# Designing a minibinder against basic blue protein

The target is basic blue protein from Mesangiospermae: MARGRGSAMAVTMLLCMLLHSEMAHAATYTVGGAGGWTFNVSGWPKGKSFRAGDILVFNYSAAAHNVVAVNKVGYNACTAPRGSKVYQTGKDRIKLVKGQNFFICSFTGHCQSGMKIAVTAV

The starting minibinder is: MSKRLKKAYQELLQAISEDVEKGEIDRREVRRKYRRFVRYLRKNGASRRDIRKLRRYYRRYLRDIKAHRSFEEVIFNIYMKYKDKGGDDDE

Here is the predicted structure of the unmutated complex.
Amino acid sequence: MARGRGSAMAVTMLLCMLLHSEMAHAATYTVGGAGGWTFNVSGWPKGKSFRAGDILVFNYSAAAHNVVAVNKVGYNACTAPRGSKVYQTGKDRIKLVKGQNFFICSFTGHCQSGMKIAVTAV
Amino acid sequence: MSKRLKKAYQELLQAISEDVEKGEIDRREVRRKYRRFVRYLRKNGASRRDIRKLRRYYRRYLRDIKAHRSFEEVIFNIYMKYKDKGGDDDE
Repeated sequence: MARGRGSAMAVTMLLCMLLHSEMAHAATYTVGGAGGWTFNVSGWPKGKSFRAGDILVFNYSAAAHNVVAVNKVGYNACTAPRGSKVYQTGKDRIKLVKGQNFFICSFTGHCQSGMKIAVTAV
Repeated sequence: MSKRLKKAYQELLQAISEDVEKGEIDRREVRRKYRRFVRYLRKNGASRRDIRKLRRYYRRYLRDIKAHRSFEEVIFNIYMKYKDKGGDDDE
């Protein structure tokens, strides 16, 4: 009776903690940190652990840049295949999908100058 | 040599991007980066015709910040033409 009641309360508290922990697992990252989405940002993901559902925030002037979600071929070639999703709000919030996520700036010469990132989310 | 041209190219693009973000041209900073880019282009053999084209777009940008996209395109195209060349100053 007391043991069973204590176990039910412990299980309930554990479930509440697990629910709070799952809500706290979705993280928001500002790409490039304080410098934002800019040239030579390709190293920014190094040393970070990303999960599906995490949000990347791209801060930039929409007059100067954009954000294009591309596949691996587009990332390597700095090209945006036809139909690629283009963001240009200047403060884009993009949810990571499980697996590889690739983003470039498609303005001429910008991706080649390191305005590209590759992020793997588990 | 090629590394210095690449750096000069990237710094000029960054200066233009900063102007666009502010909404006004920092003429002193962009002139400094532009002149350095031209210097290394010449060291990499850029023709007089290509330098005159680049200068025309630079002057257009100084008159109207909204011309930054066309200036960036010319900068990129000329950089790509000369990034792997060197030592030819016969133009």

Every structure described here, and every gain, loss or lack of change, is a computational estimate rather than a measurement.

## The contacts with target F39 and H110

The first design makes the mutations Q10->F and L13->I in binder helix 1, and the calculation disfavors it. Originally, Q10 grazes target N40 and S113, while L13 rests against target F39. The variant has no reliable placement on the target, so its contacts cannot be read. A large ring at position 10 may crowd the surface, or isoleucine, which branches close to the backbone, may fit F39 less well than leucine.

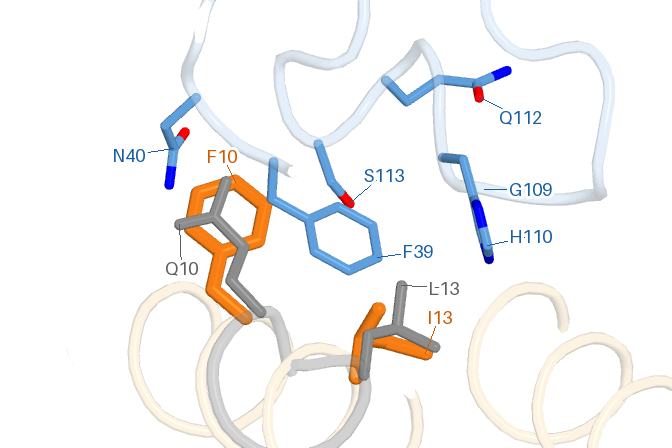
Binder mutations L13->I and Q10->F near target F39, N40 and S113, with old side chains in gray, new ones in orange and target residues in blue. Each close-up shows one of several predicted models, with close polar atoms joined by dashes; some don't hold up in repeat predictions, and the text doesn't count them.

E72->Q, a single mutation in binder helix 4, is also disfavored. E72 forms a hydrogen bond with target H110, and with glutamine there the binding geometry becomes uncertain. The two side chains are almost the same size, which suggests that the histidine prefers a negatively charged partner to a neutral amide.

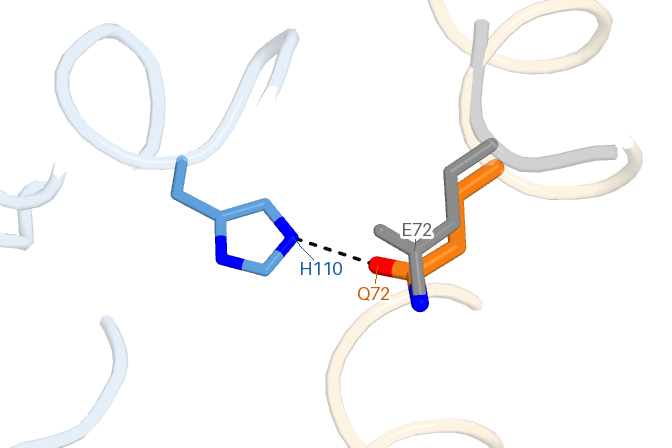
Binder mutation E72->Q beside target H110.

## The edge at target S61 and the contact with target F107

Returning to the starting design and making E21->A gives a result that the calculation strongly disfavors. Binder E21 lies against target S61, and the alanine variant has no well-defined docking position. Alanine may be too short to cover this edge of the site, although the loss is larger than such a modest contact would suggest.

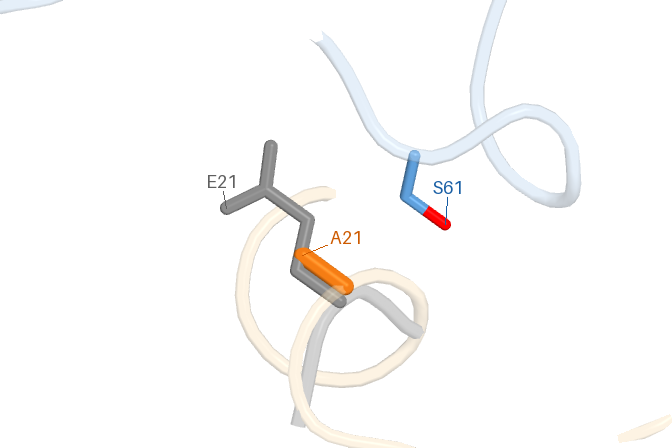
Binder mutation E21->A near target S61, with the variant laid onto the earlier design's pose.

The pair Q14->K and E21->L is strongly disfavored as well. It replaces the binder glutamine that leans on target F39 and the glutamate next to target S61, and the model cannot place the result with confidence. Leucine offers nothing polar to the serine, and the pair also makes helix 1 more positive. Either change could be responsible.

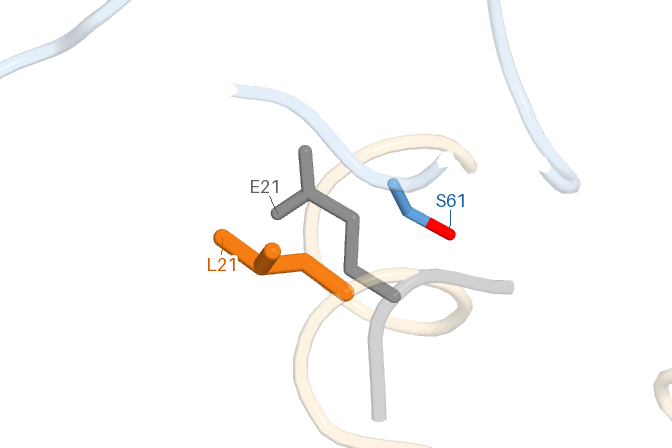
Binder mutation E21->L next to target S61.

Next come R69->Y and E72->D, which the calculation disfavors by a wide margin. In the starting design, binder R69 packs against target F107 and binder E72 bonds to target H110. No dependable arrangement emerges for the variant. Aspartate keeps the charge but is one carbon shorter, so it may fall short of the histidine. A rigid tyrosine ring may also adapt to F107 less easily than flexible arginine.

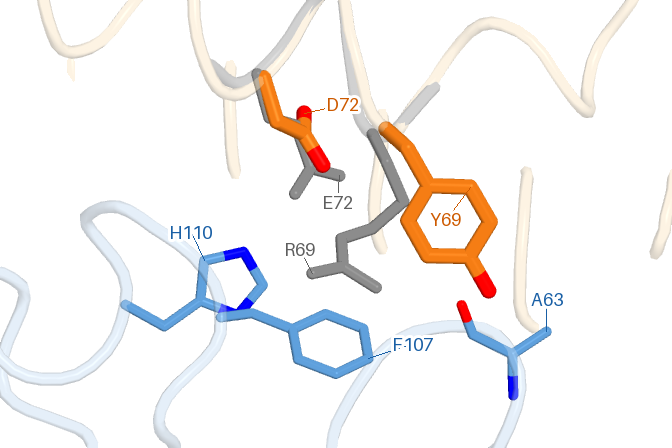
Binder mutations R69->Y and E72->D near target A63, F107 and H110, with the variant laid onto the earlier design's pose.

With Q14->V and E21->Q, the calculation is essentially indifferent, and the starting design remains the best design so far. Binder V14 takes over the packing against target F39, while Q21 only brushes target S61 and A64. Unless the two effects cancel, position 14 does not need its amide and position 21 does not need its charge. Unlike alanine and leucine, glutamine preserves both the length and the polarity of glutamate, which may be why it is tolerated.

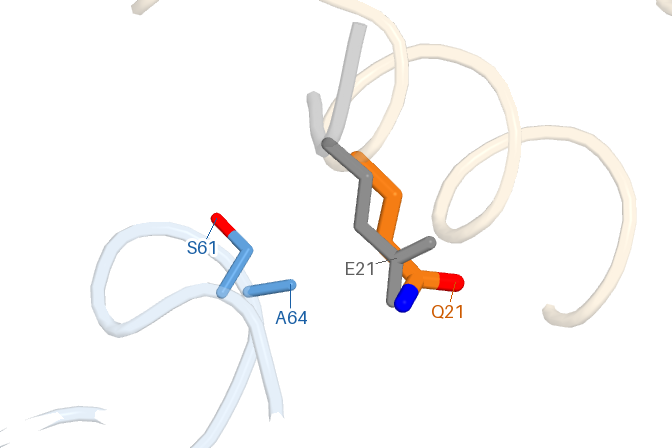
Binder mutation E21->Q near target S61 and A64.

## Binder positions 9 and 13, facing target G109 and F39

A design carrying Y9->F and L13->M is disfavored relative to the start. Binder Y9 hydrogen bonds to the backbone of target G109, and binder L13 sits on target F39. The variant's position on the target is uncertain. Phenylalanine lacks the tyrosine hydroxyl, and methionine is more flexible and differently shaped than leucine, but this design cannot separate the two effects.

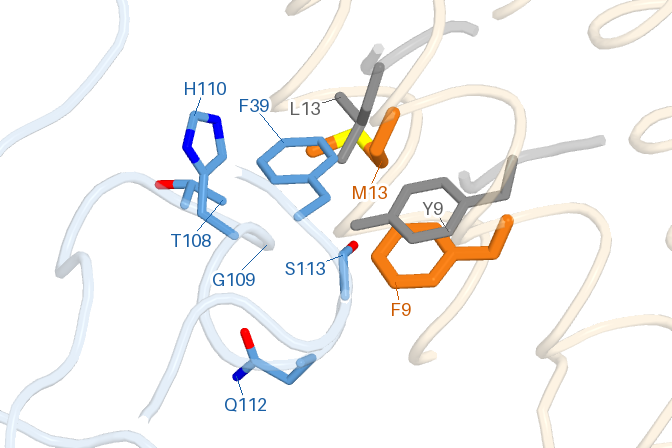
Binder mutations L13->M and Y9->F near target F39 and the loop around G109.

The calculation likewise disfavors Y9->E combined with E72->I. These mutations remove the binder side chains that bond to target G109 and H110, and no convincing complex is predicted. Isoleucine has no side-chain group that can hydrogen bond to a histidine, while glutamate at position 9 puts a charge where a ring used to be. Both are plausible costs.

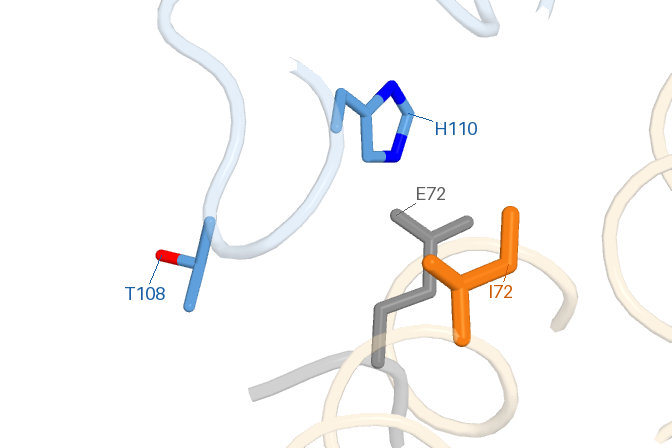
Binder mutation E72->I near target T108 and H110.

L13->Y together with E73->Q is heavily disfavored, so the starting design still stands. Before the change, binder L13 contacts target F39 and binder E73 contacts target T108. Afterward, the binder cannot be positioned reliably. Tyrosine may be too bulky for the space that leucine fills, whereas glutamate to glutamine hardly alters size. That makes position 13 the likelier cause, though it is not tested alone.

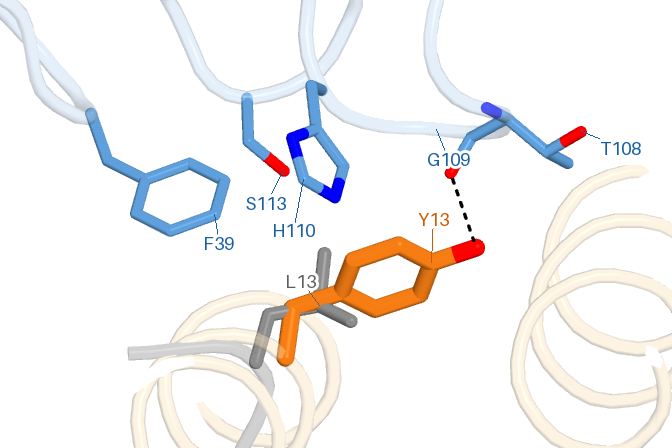
Binder mutation L13->Y near target F39, G109 and neighboring loop residues.

## Binder helix 4 beside target A63 and F107

The next design introduces H68->F and N77->D, and the calculation favors it. Binder H68 had a hydrogen bond to the backbone of target A63, whereas F68 packs against target F107. Binder E72 also now packs against target H110. Position 77 has no persistent contact with the target as either asparagine or aspartate.

The simplest inference is that a hydrophobic ring beside F107 is worth more than the lost hydrogen bond. However, D77 could contribute indirectly, through charge or helix stability. Both mutations are carried forward in what is now the best design so far.

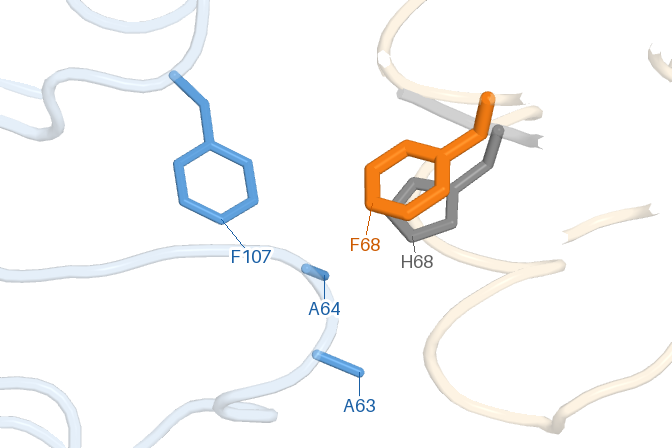
Binder mutation H68->F near target A63, A64 and F107.

## Binder positions 9 and 10, facing target G109 to S113

On this new background, Y9->R with E21->N is strongly disfavored. Here binder Y9 makes only glancing contact with target G109 and S113, and binder E21 still lies against target S61. The variant yields no trustworthy docking. Asparagine is polar but shorter than glutamate, so a loss of reach would fit the earlier results at position 21. Arginine may also be a poor substitute for a flat ring beside G109.

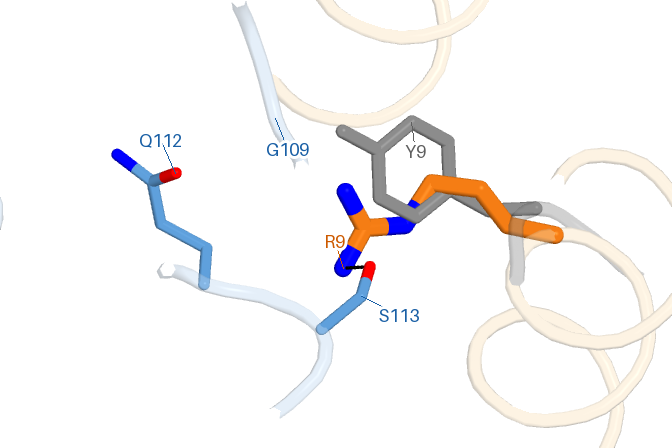
Binder mutation Y9->R near target G109, Q112 and S113.

Q10->T, made on its own, is favored and joins the best design so far. Binder Q10 simply packed against target S113. T10 keeps that contact, adds a hydrogen bond to S113 and also touches target F39. Next door, binder Y9 regains its hydrogen bond to the backbone of target G109. Threonine seems suited to this mixed surface because it carries a hydroxyl for the serine and a methyl group for the aromatic ring on one compact side chain.

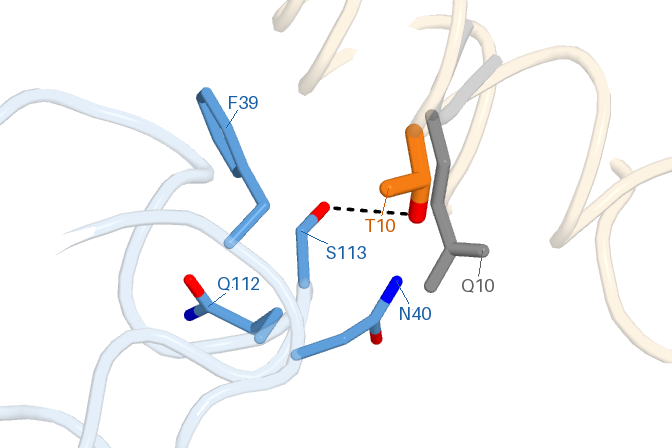
Binder mutation Q10->T near target F39, N40, Q112 and S113.

The following design combines Y9->F and E73->Q. The calculation favors it, and both mutations are kept. Binder F9 packs onto target G109 instead of hydrogen bonding to it, while binder Q73 forms a hydrogen bond with target T108, where glutamate only packed. Glycine has no side chain, so a ring can lie close to its backbone, and a glutamine amide can donate as well as accept a hydrogen bond.

Either mutation may account for the gain. Each appeared earlier in a disfavored design alongside a change to L13, which casts more suspicion on those L13 changes, although the background has changed since then.

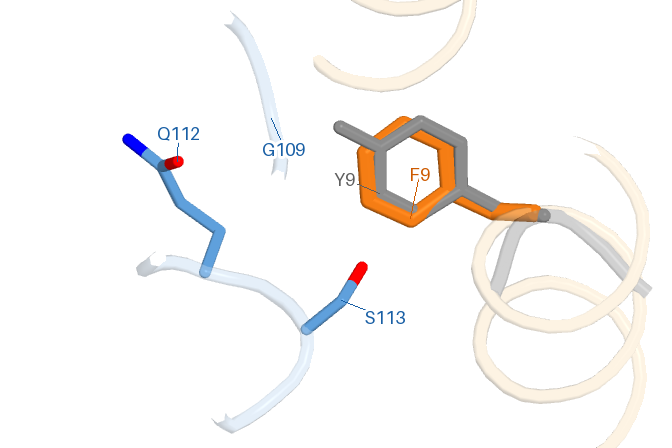
Binder mutation Y9->F near target G109, Q112 and S113.

Reversing an earlier mutation with T10->Q, while adding F68->W, is strongly disfavored. Binder Q10 still touches target S113 but loses the hydrogen bond to it and the contact with target F39. Binder W68 continues to pack against target F107, yet binder E72 no longer packs against target H110. The reversal probably explains part of the drop, since threonine was favored in isolation. The larger tryptophan may also disturb how helix 4 sits.

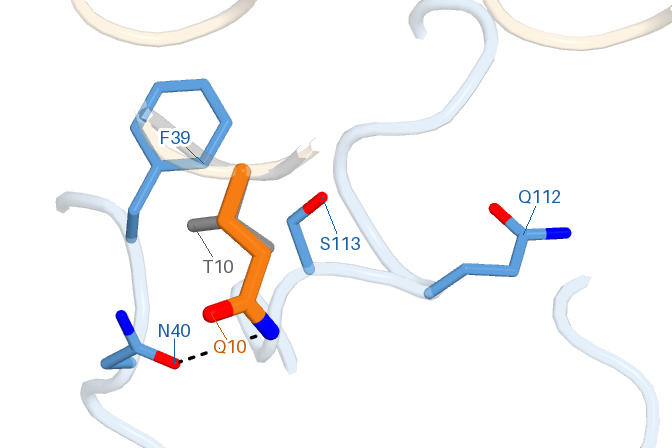
Binder mutation T10->Q near target F39, N40, Q112 and S113.

## The target surface around T108 and G109

The single mutation F76->H is disfavored against the best design so far. Binder F76 lies across target T108, G109 and Q112. Histidine still packs against T108 and G109 and makes a hydrogen bond to Q112. Evidently the added bond does not guarantee a better prediction: this patch appears to prefer coverage by a larger, nonpolar ring.

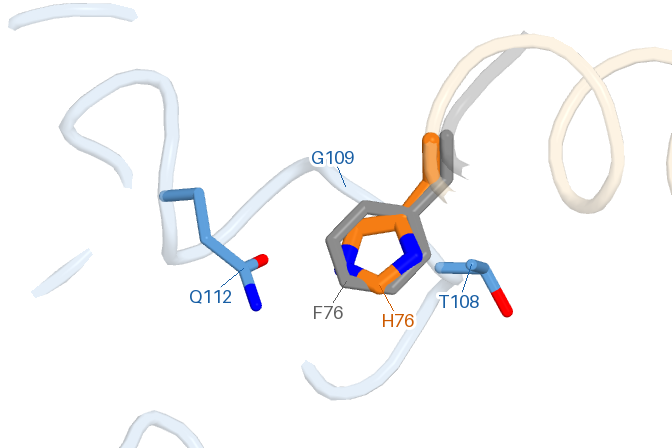
Binder mutation F76->H near target T108, G109 and Q112.

The calculation strongly disfavors T10->G paired with F76->L. Binder G10 hardly reaches target S113, giving up the hydrogen bond and the contact with target F39. Binder L76 touches the same target residues as phenylalanine did. Elsewhere, binder F9 gains contact with target Q112, binder Q73 goes from hydrogen bonding to merely packing against target T108, and binder E72 loses its packing against target H110. Glycine tends to destabilize helices and leucine offers less flat surface than phenylalanine, so both may contribute.

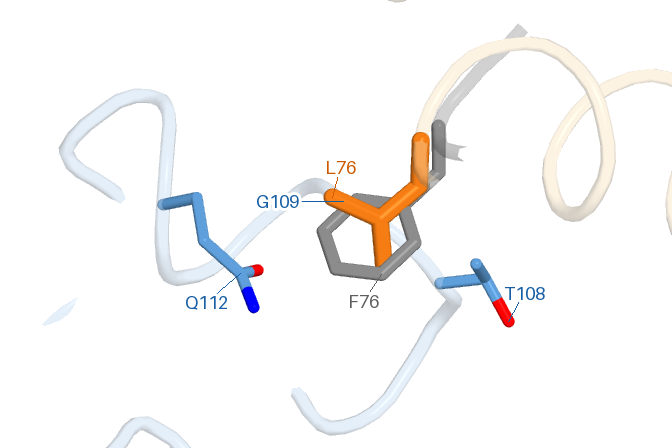
Binder mutation F76->L near target T108, G109 and Q112.

A design with L13->F and Q73->R is also strongly disfavored, and neither mutation is kept. In the best design so far, binder L13 packs against both target F39 and G109, and binder Q73 bonds to target T108. The variant has no clearly predicted binding mode. Phenylalanine may overfill the space between F39 and G109, and the long, charged arginine may be unable to reproduce the bond to T108.

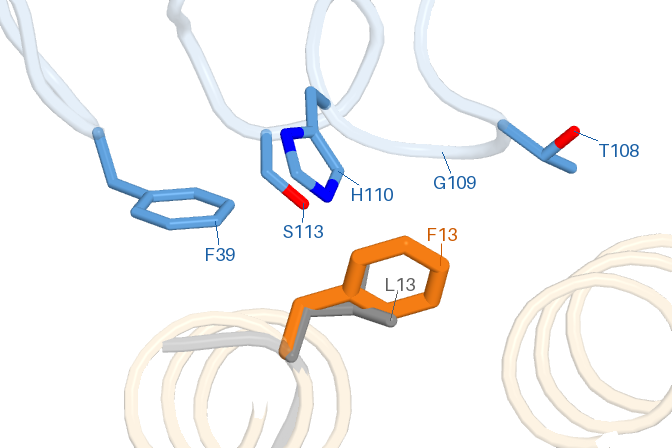
Binder mutation L13->F near target F39, G109 and neighboring loop residues, with the variant laid onto the earlier design's pose.

## The interface as a whole

The best design overall carries Y9->F, Q10->T, H68->F, E73->Q and N77->D. The calculation strongly favors it over the start, and its interface is predicted with confidence.

Its sequence is: MSKRLKKAFTELLQAISEDVEKGEIDRREVRRKYRRFVRYLRKNGASRRDIRKLRRYYRRYLRDIKAFRSFEQVIFDIYMKYKDKGGDDDE

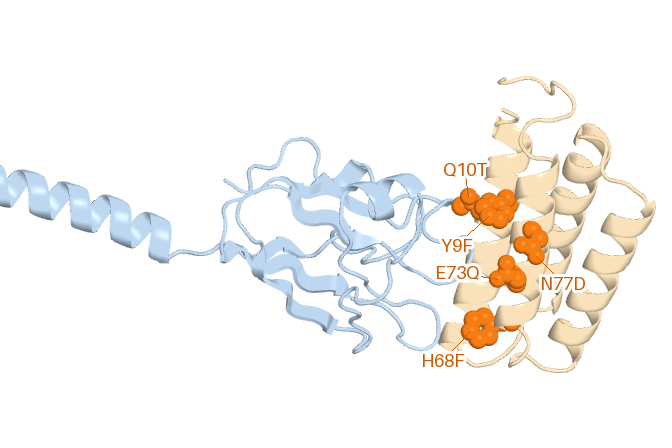
The final complex, with the target in pale blue, the binder in pale orange and the side chains that differ from the start as orange spheres.

The predictions favor a binder that covers the target's loops with close-fitting nonpolar side chains and a few well-placed polar groups. On binder helix 1, F9 lies on target G109, and the small, hydroxyl-bearing T10 bridges target F39 and S113. Leucine is the preferred residue at binder position 13, between target F39 and G109: every design that replaces it is disfavored, though each carries a second mutation. Binder Q14 and S17 also pack against target F39, and valine appears acceptable at position 14. Binder V20 covers target A63 and A64, while position 21 seems to need a long polar side chain, glutamate or glutamine, near target S61.

On binder helix 4, the predictions favor F68 and R69 against target F107, a full-length glutamate at position 72 for target H110, glutamine at position 73 for target T108, and phenylalanine at position 76 across target T108, G109 and Q112. Binder D77 has no demonstrated role at the interface.

The clearest changes to avoid, because each is tested alone, are neutralizing binder E72, shortening E21 to alanine and making F76 polar. Paired mutations also argue against charged residues at binder position 9, glycine at position 10 and aromatic rings at position 13. Across this site, the predictions appear to reward the fit of a side chain more consistently than the mere presence of a hydrogen bond.